Mutations in a minibinder designed against ribonuclease P protein component

The target was the ribonuclease P protein component of a Chloroflexota bacterium.

Target sequence: MLIDSLNKGTDFNRVRRYGKREKYKFVTLSILSTQNDHFRLGFQISKKIGNAVRRNRIRRQIRHLFYEIFEKIVEQKRIKSLWILIYVSPDIDKVNFRDFRSYLYNYFNLID

Starting binder sequence: SIQDAWHRLAERYYESLKNLTPELAREIIAELERFLRENPGASEEIRQSAARKIAKLRAFLAEN

This is the structural model for those sequences.
């Protein structure tokens, strides 16, 4: 499974504009099906959440959740390319990450 | 922290897949095994993830 960052620029804006929106509590996903050979994950994290140390920790936690989700998508759906932009709202502390994981499994029709 | 160290090692694993060689695979297996030895307090989720990564790297070595 290959995964890259979705950095600011043309590809980021393409996912922002044309991605399918899916919302779970204080997290919004913009999901674009792609035909290139790897996953890409980008972030838009509200500065209202806190300082850079806190925002980086949240980004890392969500990124590692999606590493697991992408591995399951490859294994169970044979999809190897998907671009996701993740928006994180200030109330992210109210999100239980175990419940968020379960939501993602259901959304992508994955078996745990 | 254990989780921070794990995240850095997991990042290194996924980055290695972009240009994986037998030498790099052996190096990362060694790092994963060392992490497990040195961090007995790591969660079951982390331990299982490390084991899956080791298994995938070993499968790569068997084919290359």
């Amino acid at each position: 499974m290959l995964i890259d960052s979705l950095n600011k620029g043309t590809d980021f804006n393409r996912v922002r504009r044309y991605g399918k929106r899916e919302k779970y509590k204080f997290v919004t996903l913009s999901i674009l099906s792609t035909q290139n050979d790897h996953f890409r994950l980008g972030f838009q994290i509200s500065k209202k959440i806190g300082n850079a140390v806190r925002r980086n920790r949240i980004r890392r936690q969500i990124r590692h959740l999606f590493y697991e989700i992408f591995e399951k998508i490859v294994e169970q759906k044979r999809i190897k390319s998907l671009w996701i932009l993740i928006y994180v709202s200030p109330d992210i502390d109210k999100v239980n990450f175990r419940d968020f994981r379960s939501y993602l499994y259901n959304y992508f029709n994955l078996i745990d | 922290s254990i989780q921070d160290a794990w995240h850095r090692l997991a990042e290194r694993y996924y980055e290695s897949l972009k240009n994986l060689t037998p030498e790099l695979a052996r190096e990362i297996i060694a790092e994963l095994e060392r992490f497990l030895r040195e961090n007995p307090g790591a969660s079951e989720e982390i331990r299982q993830s490390a084991a899956r990564k080791i298994a995938k790297l070993r499968a790569f070595l068997a084919e290359n």

All structures were computer models, and every effect on binding was predicted from the modelled interfaces rather than measured.

The first design introduced K18M into the starting binder, which served as the initial reference. K18, in the binder's first helix, formed a salt bridge with D4 of the target. The predicted effect of K18M on binding was strongly negative, and the variant could not be placed on the target with confidence. Methionine has roughly the reach of lysine but no charge, so the loss of the ion pair was the likely cause.

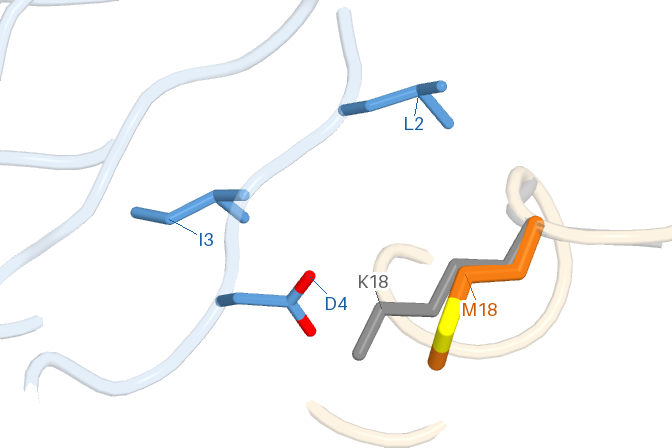
K18M laid onto the reference pose near target L2, I3 and D4, with the old side chain in gray, the new one in orange and target residues in blue. Here and below, any dashes link polar atoms that lie close in one sampled model; the description keeps to bonds found in a majority of the models.

The second design carried K53Y in the binder's third helix, where the lysine formed a salt bridge with target E71. Were the binder to take on K53Y, the expected result would be a large loss of binding. No reliable pose emerged. Tyrosine can donate a hydrogen bond to a carboxylate, but it cannot balance the charge, and its rigid ring may have fitted poorly where a flexible chain had been.

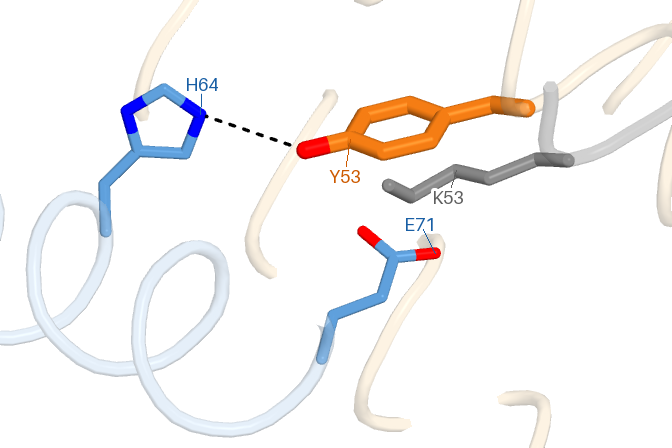
K53Y with target H64 and E71.

The third design made the mutation Y14L in the first helix. Y14 lay against target M1, I3, Y67 and E71 and was hydrogen bonded to E71. Relative to the reference, Y14L was predicted to bind far worse, and its position on the target was uncertain. Leucine kept the hydrophobic character but lacked both the broad ring and the hydroxyl, which suggested that a nonpolar side chain alone was not enough here.

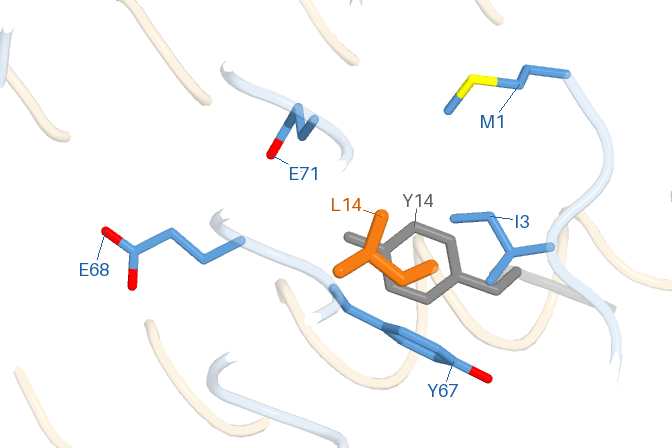
Y14L with target M1, I3, Y67, E68 and E71.

The fourth design carried E45L, at a third-helix position that made no consistent contact with the target. The computed effect on binding was strongly negative, with no dependable model of the complex. The reference contacts did not explain this result. One possibility was that the negative charge helped at a distance, since the target is rich in arginine and lysine.

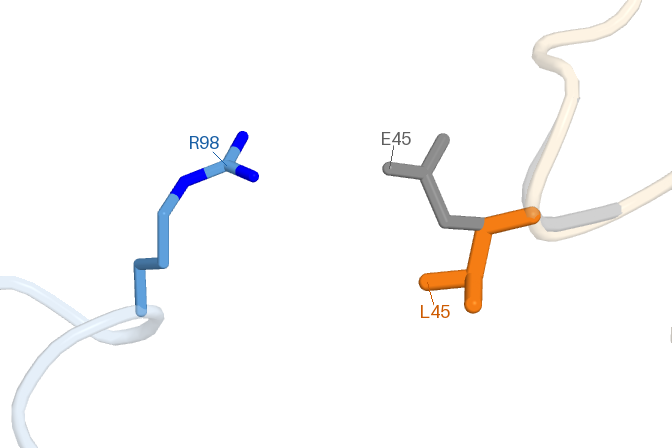
E45L laid onto the reference pose near target R98.

The fifth design introduced L17R in the first helix, where the leucine only grazed target M1 and L2. With this mutation, the predicted result was a loss of binding. The binder adopted a different pose, in which R17 was hydrogen bonded to the backbone of D112, the target's last residue. A long, charged side chain may have been ill suited to the nonpolar surroundings of the original site, and the new bond evidently did not compensate for the rearrangement.

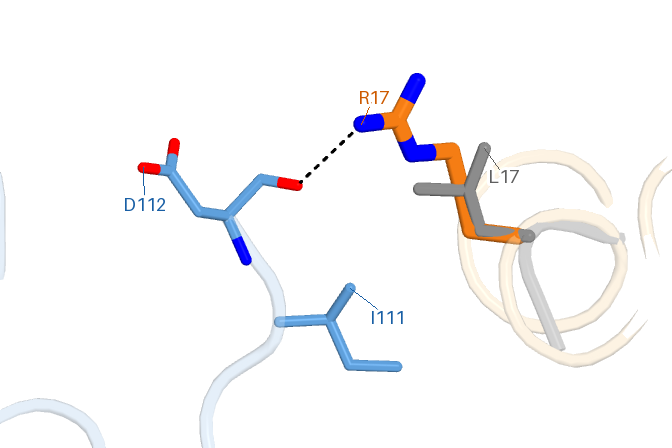
L17R with target I111 and D112, the old binder being laid onto the new pose.

The sixth design combined Y14N/L17I. In the reference, binder Y14 contacted target M1, I3, Y67 and E71, while L17 lightly brushed M1 and L2. The double mutant was predicted to bind far worse than the reference and had no well-defined pose. The two effects could not be separated, although removal of the tyrosine ring had been enough to give a similar result in Y14L. Asparagine and isoleucine are also both less favorable in a helix than leucine.

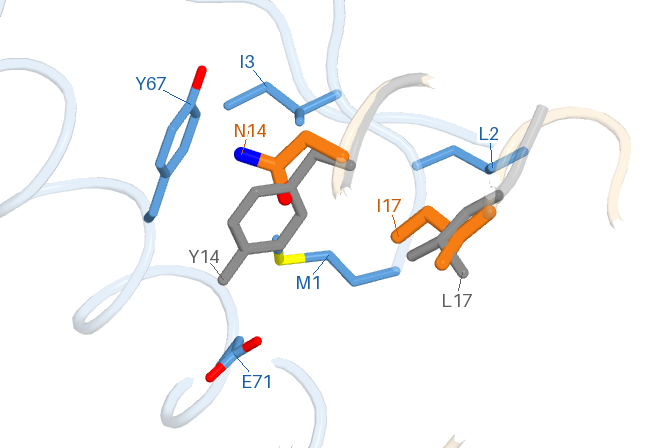
Y14N/L17I laid onto the reference pose near target M1, L2, I3, Y67 and E71.

The seventh design carried D4Q, near the start of the binder's first helix. This aspartate made only marginal contact with target R57. The modelled effect on binding was strongly negative, and the binder could not be docked with confidence. So light a contact did not readily account for this, but target R57 and R60 were both nearby, and neutral glutamine would have lost any attraction to them.

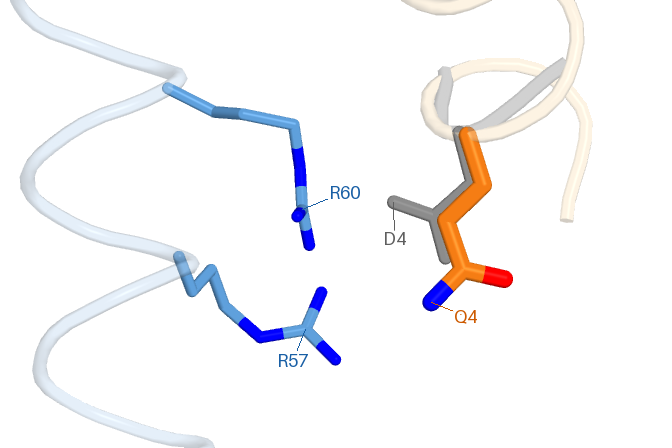
D4Q laid onto the reference pose near target R57 and R60.

The eighth design returned to binder K18, the salt-bridge partner of target D4, with K18I. Were the binder to adopt this mutation, a large loss of binding would be expected. The modelling gave no trustworthy pose. Isoleucine and methionine differ in shape but both lack charge, so their shared outcome pointed to a need for a cation opposite the target's aspartate.

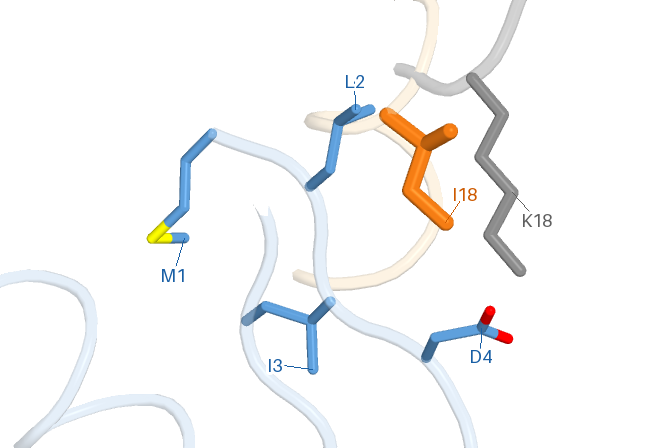
K18I with target M1, L2, I3 and D4.

The ninth design paired A10V/Y13W in the first helix. A10 just reached target H64, and Y13 had no persistent contact with the target. Relative to the reference, the pair was predicted to bind far worse, without a reliable placement. Both mutations added bulk and might have prevented the helix from seating closely, but the contacts gave no clear explanation, and neither mutation was tested alone.

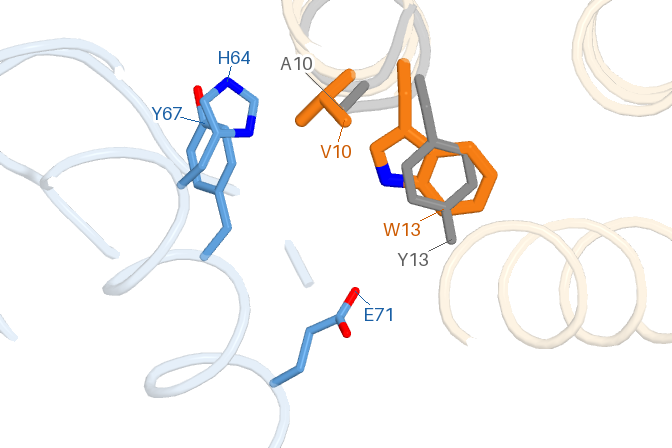
A10V/Y13W laid onto the reference pose near target H64, Y67 and E71.

The tenth design introduced H7F in the first helix, where the histidine rested against target R60 and H64. The predicted effect on binding was positive. F7 retained both contacts and also reached target Q61. Elsewhere, binder Y14 gained a hydrogen bond to target E68 and lost its contact with I3, and the salt bridge between binder K53 and target E71 disappeared. Binder R8 came to lie against target R60, bringing like charges together. The gain probably arose because a nonpolar side chain covered the target's H64 ring and the aliphatic parts of R60 and Q61 better than polar histidine did. This design became the reference.

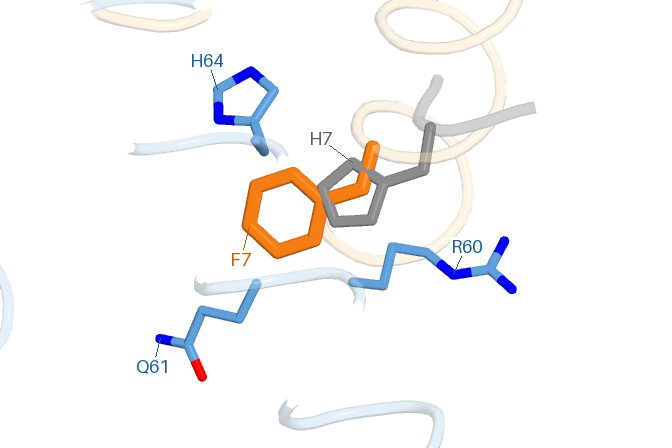
H7F with target R60, Q61 and H64.

The eleventh design added F7Y/K18R. In the new reference, binder F7 contacted target R60, Q61 and H64, while K18 lay against L2, donated a hydrogen bond to the backbone of I3 and paired with the target's D4. With both mutations, the expected result was an improvement in binding. Y7 and R18 kept the same partners as their predecessors. Binder W6 gained contact with target H64, and R8 no longer packed against target R60, although their charges remained close. Arginine preserved the charge that methionine and isoleucine had removed, and its guanidinium group may have been well suited to engaging a backbone carbonyl and a carboxylate together. The gain could not be assigned to either mutation alone, and both were carried forward in the reference.

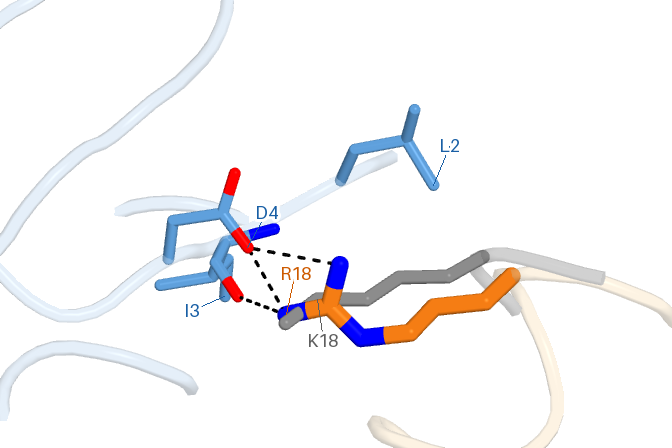
K18R with target L2, I3 and D4.

The twelfth design carried S1N at the binder's amino terminus, a loop position with no stable target contact. It was predicted to bind about as well as the reference. N1 also stayed clear of the target, and the only difference was renewed packing of binder R8 on target R60. Exchanging small polar residues away from the interface presumably mattered little, and the mutation was not retained.

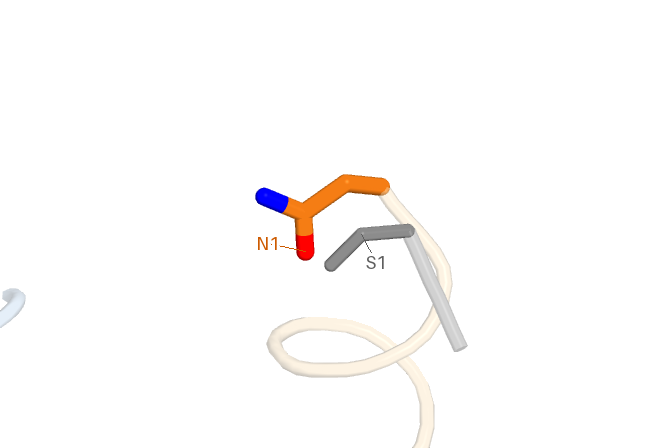
S1N, with no target residue close enough to be drawn.

The thirteenth design introduced E11Y in the first helix. E11 formed a salt bridge with target R63 and lay against Y67. The computed effect on binding was strongly negative, and no convincing pose was obtained. Although tyrosine can stack on aromatic and guanidinium groups, it probably could not substitute for a negative charge beside target R60 and R63.

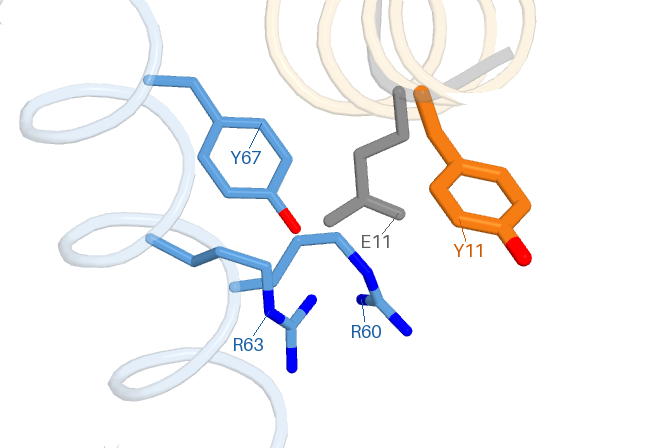
E11Y laid onto the reference pose near target R60, R63 and Y67.

The fourteenth design combined E11R/R52Q. Binder E11 was paired with target R63 and touched Y67, while R52, in the third helix, sat close to the like charge of target K72. Were the binder to take on both mutations, the predicted result would be a large loss of binding. The complex could not be modelled with confidence. E11R replaced an attraction to R63 with a likely repulsion and, given the outcome of E11Y, was the more plausible cause. Any benefit or cost of R52Q remained unknown.

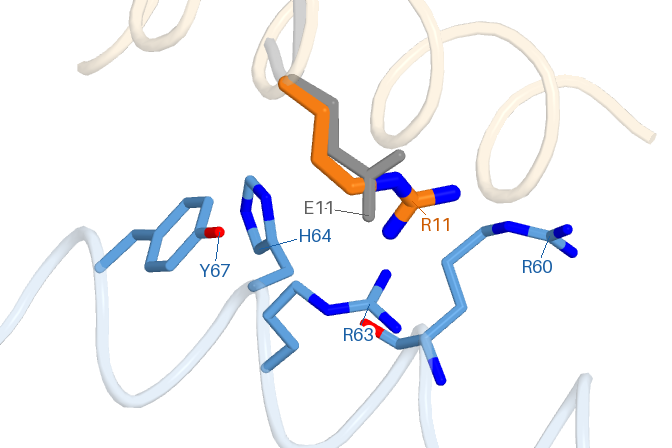
E11R laid onto the reference pose near target R60, R63, H64 and Y67.

The fifteenth design made the single mutation R52H, replacing the binder arginine that lay near target K72. Relative to the reference, R52H was predicted to bind better. H52 formed a hydrogen bond with target E75, and binder Y13 gained one with target E71. Histidine is shorter than arginine and mostly uncharged at neutral pH, so it probably relieved the repulsion from K72 while still offering a donor to the neighboring glutamate. This design became the reference, now carrying Y7, R18 and H52.

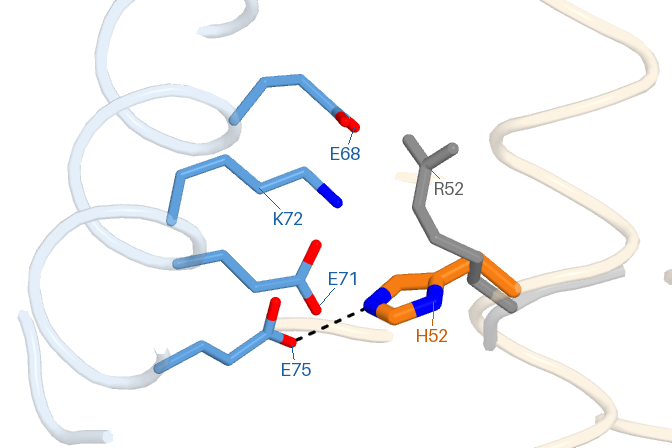
R52H with target E68, E71, K72 and E75.

The sixteenth design tested S1N on this updated reference, in which S1 still made no regular contact with the target. The predicted effect on binding was essentially neutral. N1 found no partner and the other contacts were unchanged, consistent with a terminus that lay outside the interface. Serine was kept.

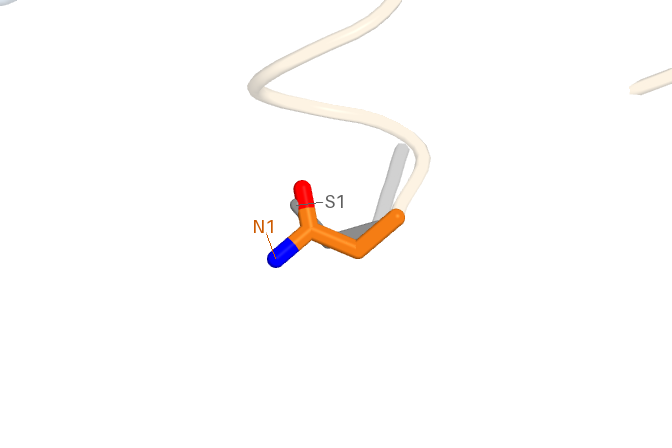
S1N in the updated reference, with no target residue within drawing range.

The seventeenth design introduced Y7I, where the binder's tyrosine lay across target R60, Q61 and H64. With this mutation, the expected result was an improvement in binding. I7 contacted the same residues, and binder E11 gained packing against target R60, while binder Y13 and Y14 both lost their hydrogen bonds to target E71. The site therefore did not appear to require an aromatic ring. Taken with H7F, the result suggested that nonpolar packing was what mattered, and the more compact isoleucine may have let the helix settle closer to R60. This design became the reference.

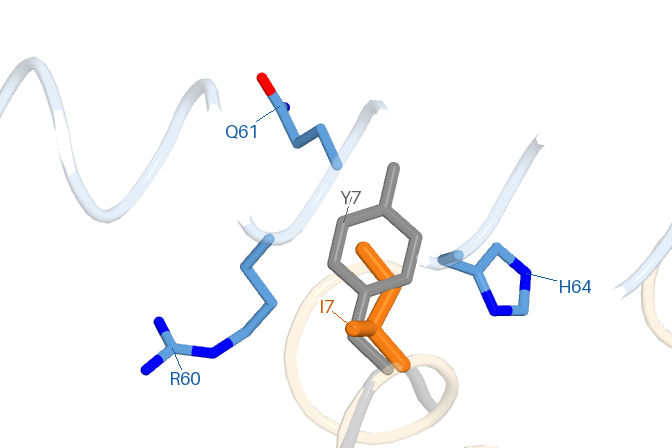
Y7I with target R60, Q61 and H64.

The eighteenth design combined E45L/S49A in the third helix. In this reference, binder E45 lay against target R101 and formed a salt bridge with it, and S49 was hydrogen bonded to target E68. The pair was predicted to bind far worse than the reference and yielded no reliable pose. Each mutation removed a polar group that had a partner on the target. E45L alone had given a similar result in the starting binder, so it may have been sufficient here, and the contribution of S49A was unresolved.

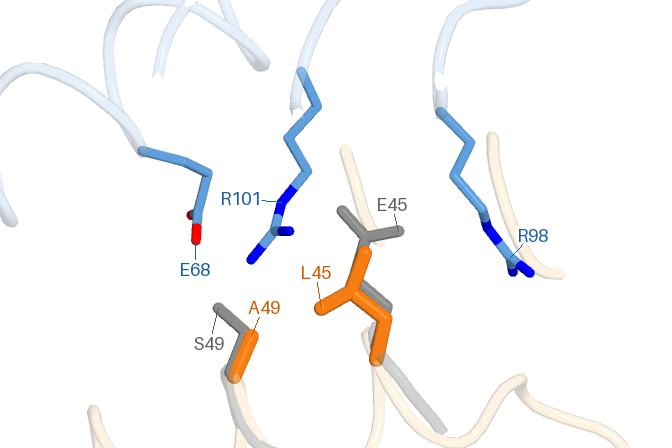
E45L/S49A laid onto the reference pose near target E68, R98 and R101.

The best design overall was the seventeenth, which differed from the starting binder by H7I/K18R/R52H. It was predicted to bind far better than the start, and its interface was modelled with confidence.

Final binder sequence: SIQDAWIRLAERYYESLRNLTPELAREIIAELERFLRENPGASEEIRQSAAHKIAKLRAFLAEN

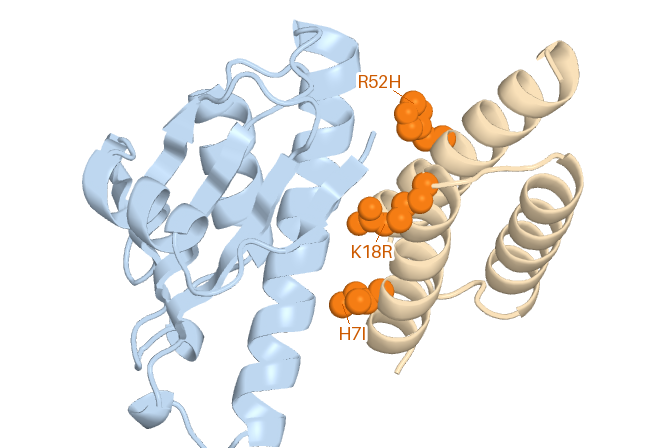
The whole final complex, with the target in pale blue, the binder in pale orange and the side chains that differ from the start as orange spheres.

Overall, the predictions favored a binder whose first and third helices combined close packing with charges matched to the target. On the first helix, they favored a nonpolar residue at position 7, best of all isoleucine among those tried, against target R60, Q61 and H64, with binder W6 also resting on H64. Tyrosine was preferred at position 14, where it covered target M1, Y67, E68 and E71 and was hydrogen bonded to E68. Acidic side chains were favored at binder positions 4 and 11, which in the final model paired with target R57 and with R60 and R63, respectively. Position 18 called for a long cation, lysine or arginine, to meet target L2, the backbone of I3 and D4.

On the third helix, the predictions favored glutamate at position 45, opposite target R101, and histidine over arginine at position 52, beside target K72 and E75. Lysine was preferred at position 53, which paired with target E68 and E71. The final model also linked binder S49 to target E68 and binder K56 to target E75, although neither position was mutated alone. The predictions disfavored removing the charge at binder position 4, 11, 18, 45 or 53, replacing the ring at position 14, placing arginine at position 17 and enlarging positions 10 and 13 together. Even residues with little or no visible contact could be sensitive to mutation, as binder D4 and E45 were in the starting design.